Designing a minibinder against ribonuclease VapC

A tryptophan catches the eye first in this site, sitting beside a tyrosine and a phenylalanine in a greasy hollow ringed by acidic residues. The target was ribonuclease VapC from bacteria, the toxin half of a toxin-antitoxin pair, and the binder was a helical minibinder of 67 residues. Every structure and every binding effect described here was computed; none was measured.

Target, ribonuclease VapC: MNKRILVDTSIWVEYFNRPESEYAQRLAEFLEMEAVCVTGIILAELLQGAKTDAEFELLRKNLKVLPLLKESEKTWEKVGKLSFELQRKGTVIPLTDCLIAVLAQENNCQVFTLHNHFTHVPQLEII
Starting binder: MSKFSKLYKEVIRFLRYLSKDDARKLAEYIKKNAYDPIVLAMIAFYLVFLARNGNPNAEELIRAFLE

Co-folded model of the target and the binder:
Amino acid sequence: MNKRILVDTSIWVEYFNRPESEYAQRLAEFLEMEAVCVTGIILAELLQGAKTDAEFELLRKNLKVLPLLKESEKTWEKVGKLSFELQRKGTVIPLTDCLIAVLAQENNCQVFTLHNHFTHVPQLEII
Amino acid sequence: MSKFSKLYKEVIRFLRYLSKDDARKLAEYIKKNAYDPIVLAMIAFYLVFLARNGNPNAEELIRAFLE
Repeated sequence: MNKRILVDTSIWVEYFNRPESEYAQRLAEFLEMEAVCVTGIILAELLQGAKTDAEFELLRKNLKVLPLLKESEKTWEKVGKLSFELQRKGTVIPLTDCLIAVLAQENNCQVFTLHNHFTHVPQLEII
Repeated sequence: MSKFSKLYKEVIRFLRYLSKDDARKLAEYIKKNAYDPIVLAMIAFYLVFLARNGNPNAEELIRAFLE
């Protein structure tokens, strides 16, 4: 089993809106295990969704305790390649999701998400 | 389950019925007892839920928690 879990924005939104749901409870368990990581794009999406300055600051301070997966120039090349190859197979995935998938691959992370389209990405464990 | 999970559950139980007078005391309790940054973050994420669901005391607790 891979050591870290990259949790995409769909699961985080579930946690903030319905913390008693099964998906949210699984996220809480993964947080307790110190297994959760984030990406810059996920951080930006969560901060963009803040409803007040106080909420924004609370999220900013506390999301930074999670490991941040960083992209490199090679990451962006892989993102372009993944998107290109999937498109030729008839699958269009948002570029931001391709970035999440590539970062998960680079870091041997499992992906925890509500989006089915990640299943089209080769060598990616979806939970 | 870890002992940190127990603290998280205790805090969440109090947060559901949070009053204005309790906000400062709860923030001090959390700071005194939650030394693990992950537990603090989990409590913070639950506060986002409370604020978004209209708990009038959630903003006060958030401010107390942020210092």

The tryptophan is the target's Trp12, and its neighbors are Tyr15 and Phe16. In the starting model, the binder's helix 3 lay across this hollow, with Phe45 touching all three aromatics as well as Leu31, Leu59, Asn62 and Leu63. Further along that helix, Arg52 formed a salt bridge with the target's Glu55. Helix 4 rested on Leu58 through Ile62, Phe65 and Leu66, while helix 1 ran past Glu20 and Glu32. Each mutant below was compared with the best design so far, which I call the baseline.

Mutant 1. The replacement was R16K, on helix 1 of the binder, where Arg16 formed a salt bridge with the target's Glu20. R16K, when placed in the baseline, was predicted to leave binding to the target about where it was. Lys16 kept the salt bridge to Glu20. The likely reason is simple: one positive side chain stood in for another. The baseline kept Arg16.

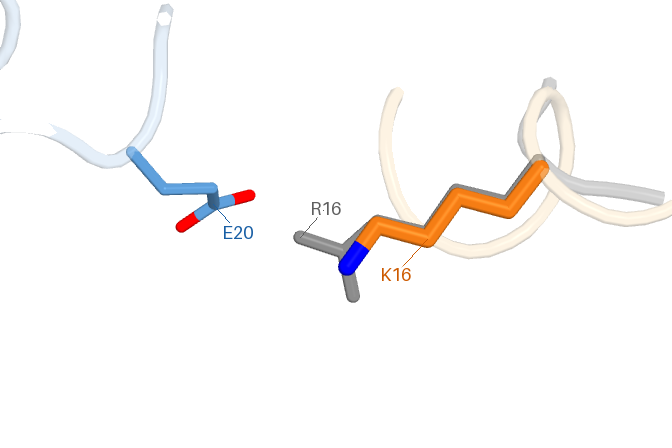
Close-up of R16K near the target's Glu20, with the old side chain in gray, the new one in orange and the target in blue. Throughout, dashed lines are the polar contacts of just the one model drawn; the text counts only contacts that most of the models share.

Mutant 2. Next came Y8K, also on helix 1, where Tyr8 had a hydrogen bond to the target's Tyr15. The Y8K mutant was predicted to be a stronger binder than the baseline. Lys8 formed a salt bridge with Glu20, while the binder's Arg16 let go of that same residue, and Ser2 gained a hydrogen bond to Glu32. A positive side chain plausibly suited this acidic edge, although the salt bridge had changed hands rather than doubled. Lys8 joined the baseline.

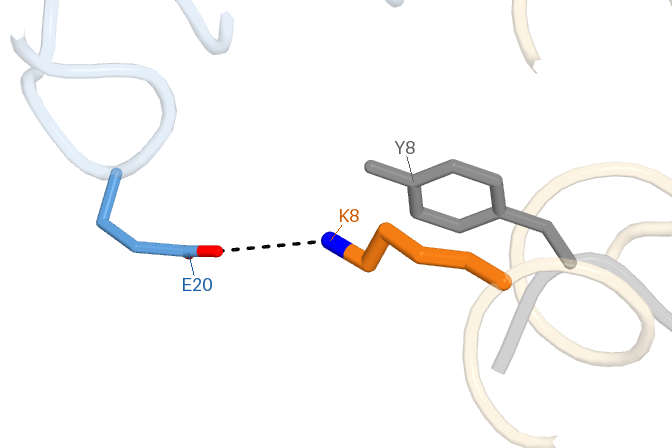
Close-up of Y8K near the target's Glu20, with the old binder laid onto the new pose.

Mutant 3. This one combined F45L + E59D. Phe45, in the middle of helix 3, filled the hollow around Trp12, Tyr15 and Phe16; Glu59, on helix 4, made only marginal contact with the target. Bottom line on F45L + E59D: predicted binding was poorer. Leu45 still reached the three aromatics and Leu63, but lost Leu31, Leu59 and Asn62, and Asp59 had no lasting contact. The smaller, non-aromatic leucine probably filled the hollow less well, though the pair was not separated. The baseline stood.

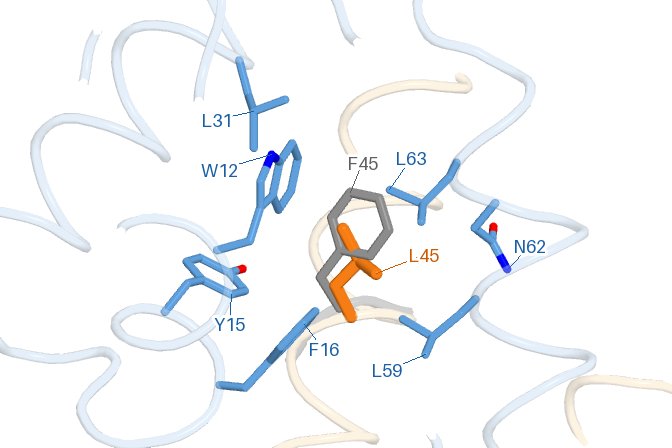
Close-up of F45L among the target's Trp12, Tyr15, Phe16, Leu31, Leu59, Asn62 and Leu63.

Mutant 4. The replacement was V48I, one helical turn on from Phe45, where Val48 rested against the target's Phe16, Glu55 and Leu59. Predicted binding with V48I improved. Ile48 touched Glu55, Leu58 and Leu59, giving up Phe16, and the neighboring Leu47 lost its own contact with Leu58. Isoleucine is slightly larger and just as greasy, which probably suited this leucine-rich patch. Ile48 was carried forward.

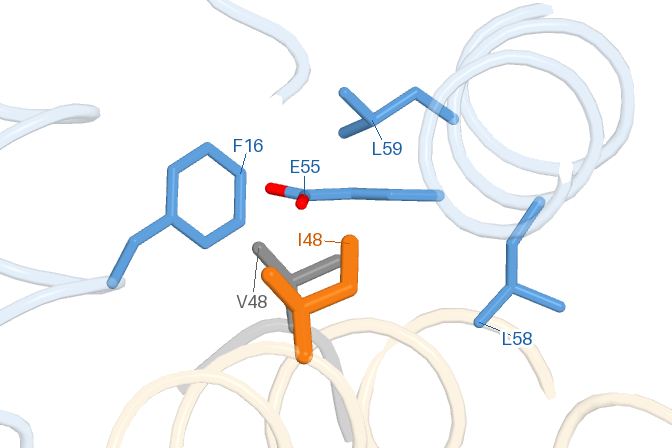
Close-up of V48I beside the target's Phe16, Glu55, Leu58 and Leu59.

Mutant 5. Three replacements came together: F4W + F45M + L66K. Phe4, on helix 1, made a hydrogen bond to Glu32 through its backbone; Phe45 filled the aromatic hollow; Leu66, on helix 4, lay against Ala54, Glu57 and Leu58. Placed in the baseline, the trio was predicted to shift binding unfavorably, and by a wide margin. Trp4 kept the backbone bond and added contact with Glu32, Met45 lost Leu59 and Asn62, and Lys66 kept only a trace of contact with Ala54. Lost greasy contact at 45 and 66 may explain the drop, but no single replacement could be blamed. None was kept.

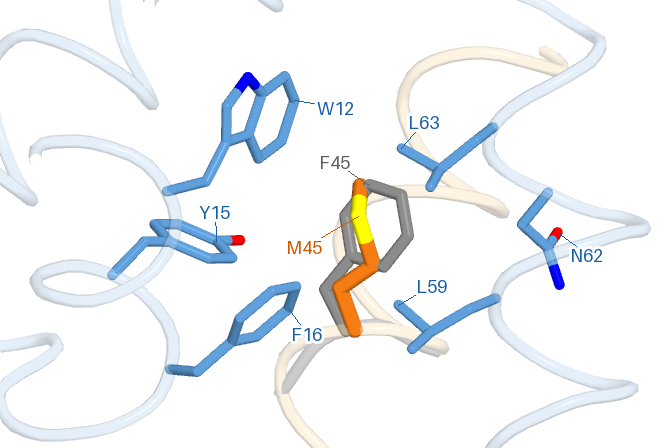
Close-up of F45M among the target's Trp12, Tyr15, Phe16, Leu59, Asn62 and Leu63.

Mutant 6. Another trio: K6L + D36N + F49I. Lys6, on helix 1, had no lasting target contact; Asp36, in the loop before helix 3, sat uncomfortably near the target's Glu34, acid against acid; Phe49 lay on Phe16, Asn17 and Pro19. The K6L + D36N + F49I mutant was predicted to be a stronger binder than the baseline. Asn36 now had a hydrogen bond to Glu34, Ile49 kept Phe16 and Pro19, and Leu6 still touched nothing on the target. Arg52 gained a hydrogen bond to Asn17, while Lys8 lost its salt bridge with Glu20. Easing the acid-on-acid clash was one possible reason, but the credit stayed shared. All three entered the baseline.

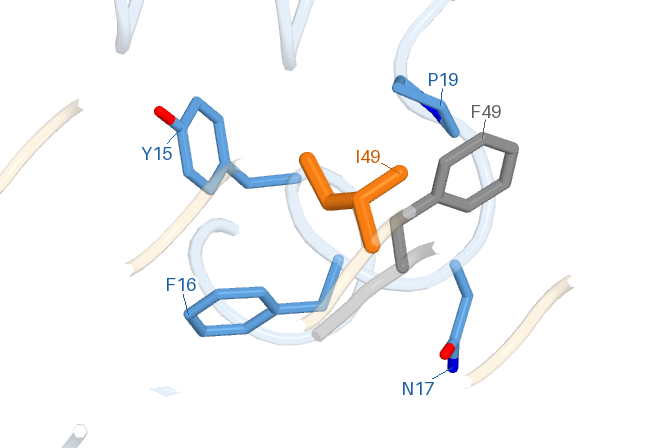
Close-up of F49I near the target's Tyr15, Phe16, Asn17 and Pro19.

Mutant 7. Here the replacements were L7Q + R16E + Y35K, two on helix 1 and one in the loop before helix 3. None of the old side chains had a lasting contact with the target. Bottom line on L7Q + R16E + Y35K: poorer binding was predicted. The new side chains had no lasting contact either. Elsewhere, Arg52 gained a hydrogen bond to the backbone of Gly49 and Phe45 lost Leu59. These contacts did not settle which replacement did the harm, and the baseline was unchanged.

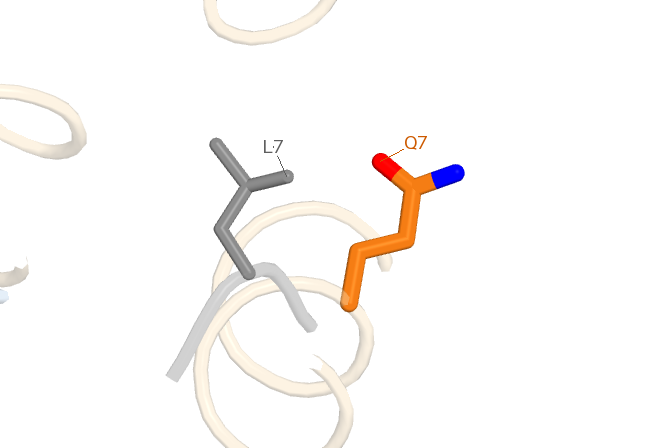
Close-up of L7Q, with the old binder laid onto the new pose and no target residue near enough to draw.

Mutant 8. Now L7Q was placed alone in the baseline; Leu7 had no lasting target contact. Binding with L7Q worsened, according to the prediction. Gln7 did not touch the target, Arg52 and Asn53 picked up contacts, and Ser2 lost its hydrogen bond to Glu32. So the interface did not explain the result well. One inference is that a polar side chain here disturbed the binder's own greasy packing. Leu7 stayed.

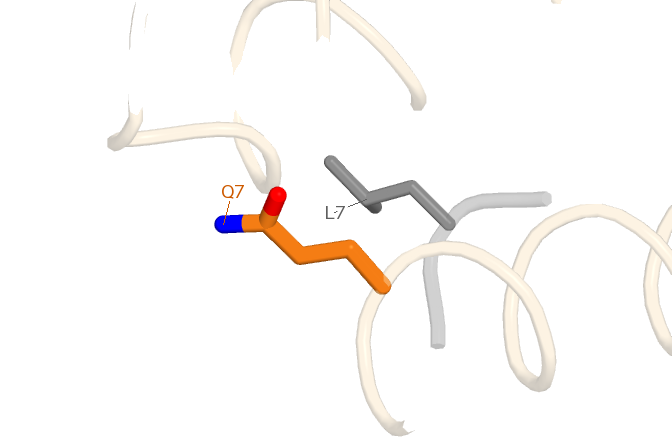
Close-up of L7Q alone, with the old binder laid onto the new pose and no target residue near enough to draw.

Mutant 9. The pair was I38H + R63K. Ile38, near the start of helix 3, rested on the target's Glu34; Arg63, on helix 4, had no lasting target contact. I38H + R63K, when placed in the baseline, was expected to leave binding roughly where it was. His38 stayed on Glu34 and added a hydrogen bond to the backbone of Leu31, but Asn36 lost its bond to Glu34, and Lys63 touched nothing. Gains and losses may have cancelled. Neither replacement was kept.

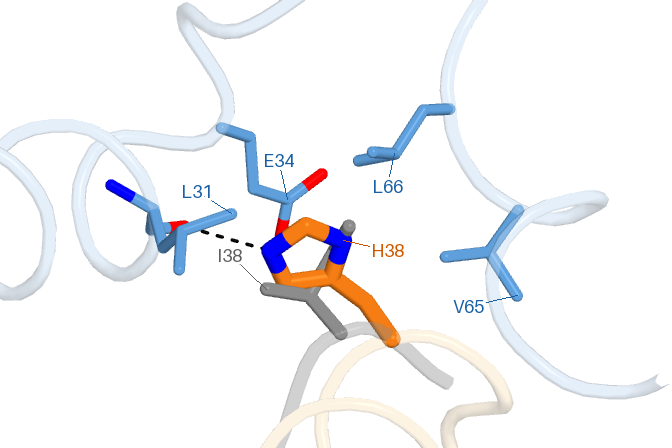
Close-up of I38H near the target's Leu31, Glu34, Val65 and Leu66.

Mutant 10. This trio sat on helix 3: A44S + F45L + R52L. Ala44 lay on Asn62, Phe45 filled the aromatic hollow, and Arg52 combined a salt bridge to Glu55 with a hydrogen bond to Asn17 and contact with Lys51. The A44S + F45L + R52L mutant was predicted to be a far weaker binder than the baseline. The model could not place it on the target with confidence, so there were no new contacts to trust. Losing an aromatic and a positive charge together is a plausible cause, but the three were never separated. The baseline held.

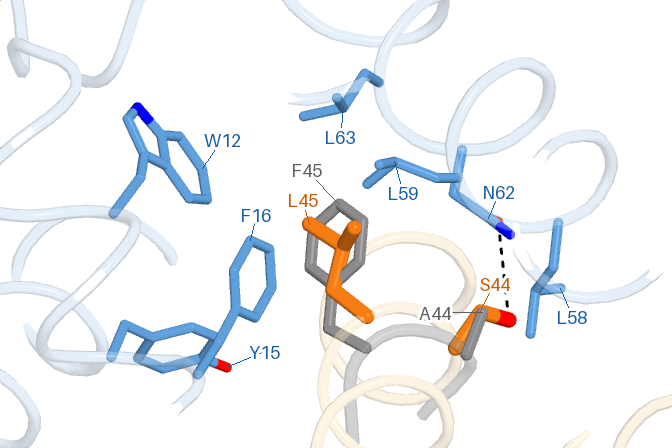
Close-up of F45L and A44S near the target's Trp12, Tyr15, Phe16, Leu58, Leu59, Asn62 and Leu63.

Mutant 11. I38H then appeared by itself, replacing the isoleucine that rested on Glu34. Bottom line on I38H: predicted binding was essentially unaffected. His38 again bonded to the backbone of Leu31 and kept Glu34, while Asn36 again lost its hydrogen bond to Glu34 and Met42 its contact with Ala28. A polar contact gained for one lost is a fair reading. Ile38 remained in the baseline.

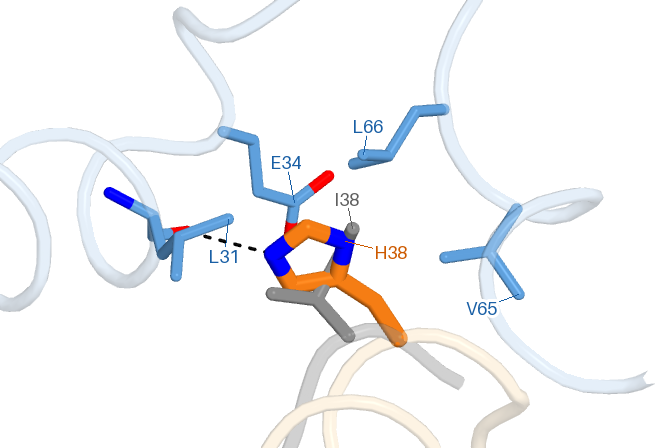
Close-up of I38H on its own, near the target's Leu31, Glu34, Val65 and Leu66.

Mutant 12. The replacement was N36E, in the loop before helix 3, where Asn36 had its hydrogen bond to the target's Glu34. Predicted binding with N36E held about level. Glu36 had no lasting target contact, while Ile38 and Ala41 gained contacts with Leu31 and Val65. The new acid probably stayed clear of Glu34, so little repulsion was felt. Asn36 was retained.

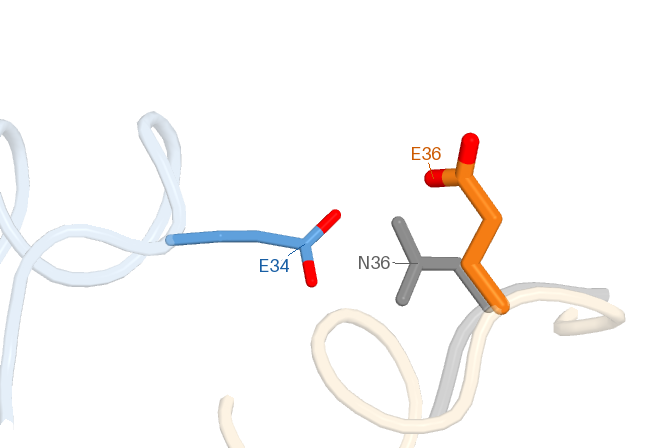
Close-up of N36E near the target's Glu34.

Mutant 13. At the binder's front end came S2Y, where Ser2 had a hydrogen bond to the target's Glu32. S2Y, when placed in the baseline, was predicted to leave binding much as it was. Tyr2 made no lasting contact, so the bond to Glu32 was simply gone. That bond was probably worth little at this loose end of the chain. Ser2 stayed.

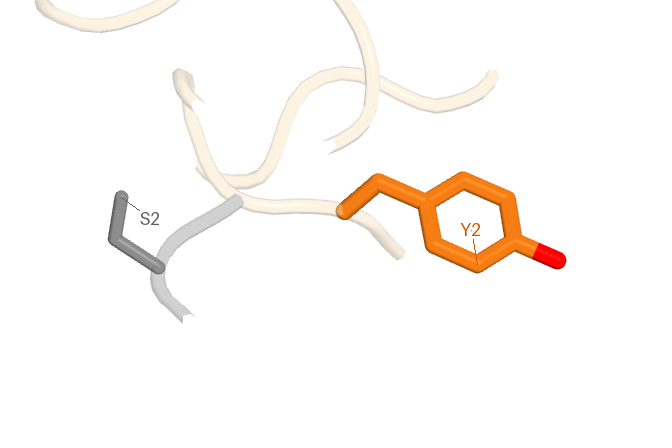
Close-up of S2Y, with the old binder laid onto the new pose and no target residue near enough to draw.

Mutant 14. The replacement was M42E, on helix 3, where Met42 lay against the target's Ala28, Leu31 and Glu32. The M42E mutant was predicted to be a weaker binder than the baseline. Glu42 kept Leu31 and Glu32 but lost Ala28, and Phe45 lost Leu59. A negative side chain now sat close to Glu32, and like charges repel, which is the likely reason. Met42 was kept.

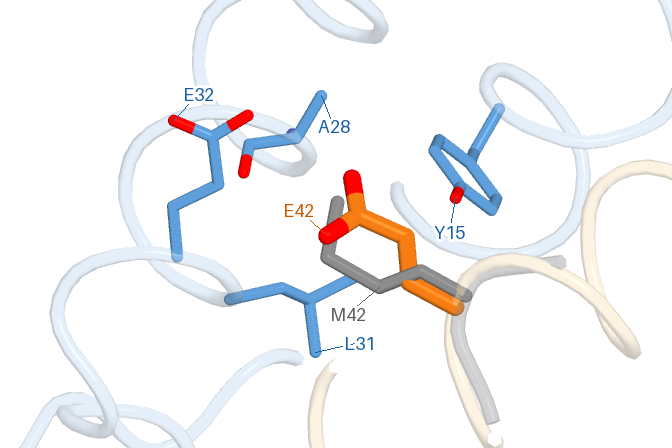
Close-up of M42E near the target's Tyr15, Ala28, Leu31 and Glu32.

Mutant 15. On helix 1 came F4R, where Phe4 had only slight contact with the target's Glu32. Bottom line on F4R: binding was predicted to be poorer. Arg4 did form a salt bridge with Glu34, but Ser2 lost its bond to Glu32 and Phe45 lost Leu59. Perhaps the charge gained did not repay the greasy surface given up; the contacts alone do not prove it. Phe4 stayed.

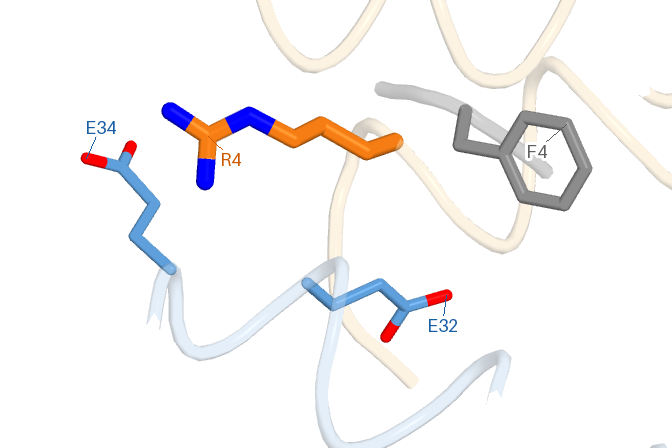
Close-up of F4R near the target's Glu32 and Glu34.

Mutant 16. I38H returned with a partner: I38H + N57K. Ile38 rested on Glu34, and Asn57, at the start of helix 4, had no lasting target contact. Binding with I38H + N57K improved in the prediction. His38 made its familiar bond to the backbone of Leu31 and kept Glu34; Lys57 touched nothing lasting. Since I38H alone had made little difference, Lys57 or the combination may have mattered, perhaps through its positive charge near an acidic target. N57K was never tried alone. Both entered the baseline.

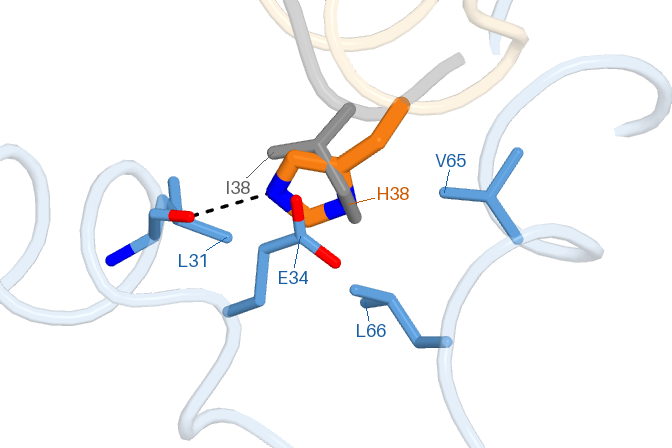
Close-up of I38H from the pair, near the target's Leu31, Glu34, Val65 and Leu66.

Mutant 17. L7Q was placed in this newer baseline, where Leu7 still had no lasting target contact. L7Q was predicted to shift binding to the target unfavorably, this time by a large amount. Gln7 again touched nothing on the target, and Met42 lost Glu32, while Arg52 and Asn53 gained contacts. As before, the interface did not account for the loss, and disturbed packing inside the binder remained the best guess. Leu7 stayed.

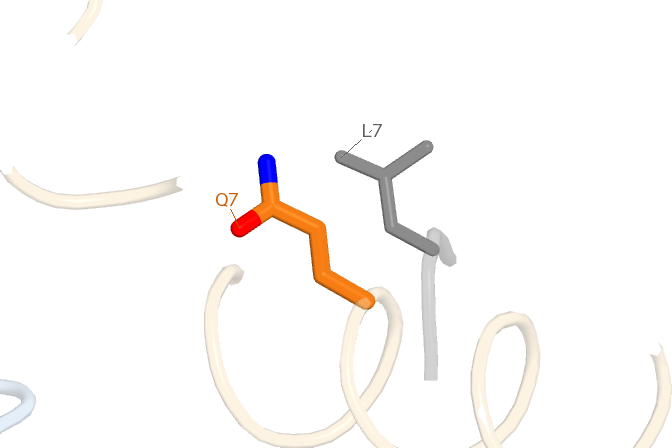
Close-up of L7Q in the newer baseline, with no target residue near enough to draw.

Mutant 18. The replacement was F65L, on helix 4, where Phe65 only grazed the target's Leu58. The F65L mutant was predicted to be no different, or nearly so, from the baseline in binding. Leu65 had no lasting contact. With so little touching at the outset, there was probably little to lose. Phe65 was kept.

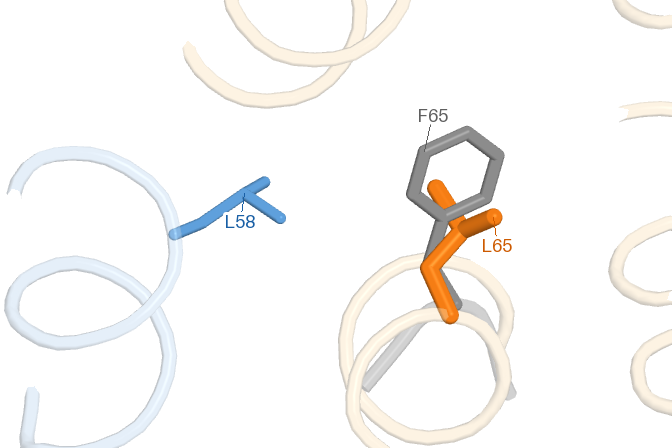
Close-up of F65L near the target's Leu58.

Mutant 19. Last came K32E, on helix 2, where Lys32 had no lasting target contact. Bottom line on K32E: predicted binding was roughly unaffected. Glu32 of the binder, not to be confused with the target's Glu32, touched nothing either. Distance from the interface probably made even a reversed charge matter little. Lys32 stayed.

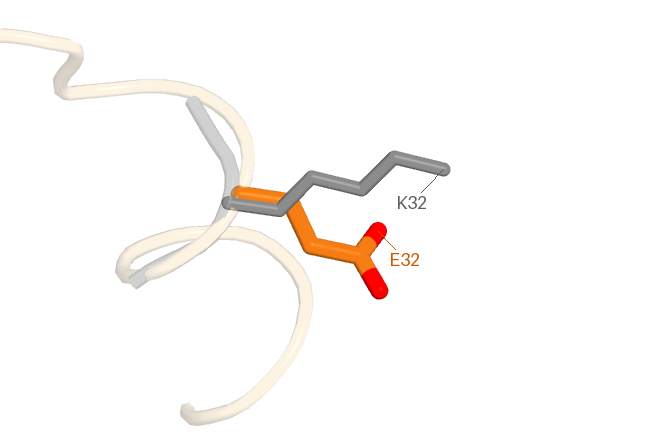
Close-up of K32E, with no target residue near enough to draw.

The overall best was therefore mutant 16, carrying Y8K, V48I, K6L, D36N, F49I, I38H and N57K, and predicted to bind far better than the start.

Final binder: MSKFSLLKKEVIRFLRYLSKDDARKLAEYIKKNAYNPHVLAMIAFYLIILARNGNPKAEELIRAFLE

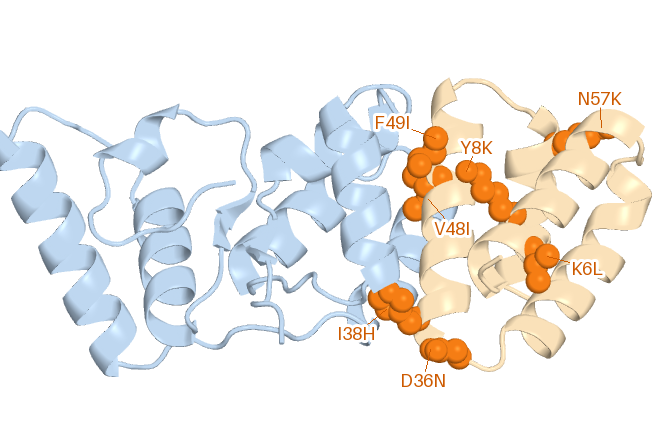
The whole final complex, with the target in pale blue, the binder in pale orange and the side chains that differ from the start as orange spheres.

What did this target want from a binder? The predictions favored a greasy helix 3 pressed into the hollow. Position 45 appeared to need a large aromatic: leucine and methionine there always came with losses, though never as lone replacements. Position 48 favored isoleucine over valine, and position 49 accepted isoleucine as part of a successful trio. Position 42 favored greasy methionine, and the predictions warned against an acid there, beside the target's Glu32.

Arginine at 52 held Glu55 in the final model and also bonded to Asn17 and the backbone of Gly49. It looked worth keeping, although its removal was tested only alongside other changes. On helix 4, Ile62 and Leu66 supplied greasy contact around Leu58; lysine at 66 was seen only in a losing trio.

The acidic rim favored positive charge in places, not everywhere. Lysine at 8 helped, yet arginine at 4 hurt despite its new salt bridge. Histidine at 38 was neutral alone and useful only in company with Lys57. Positions 2, 36 and 65 tolerated the single changes tried. Finally, the predictions favored leaving Leu7 greasy: glutamine there lost every time, twice on its own, without ever touching the target. A binder's hidden residues deserve as much care as its contacts.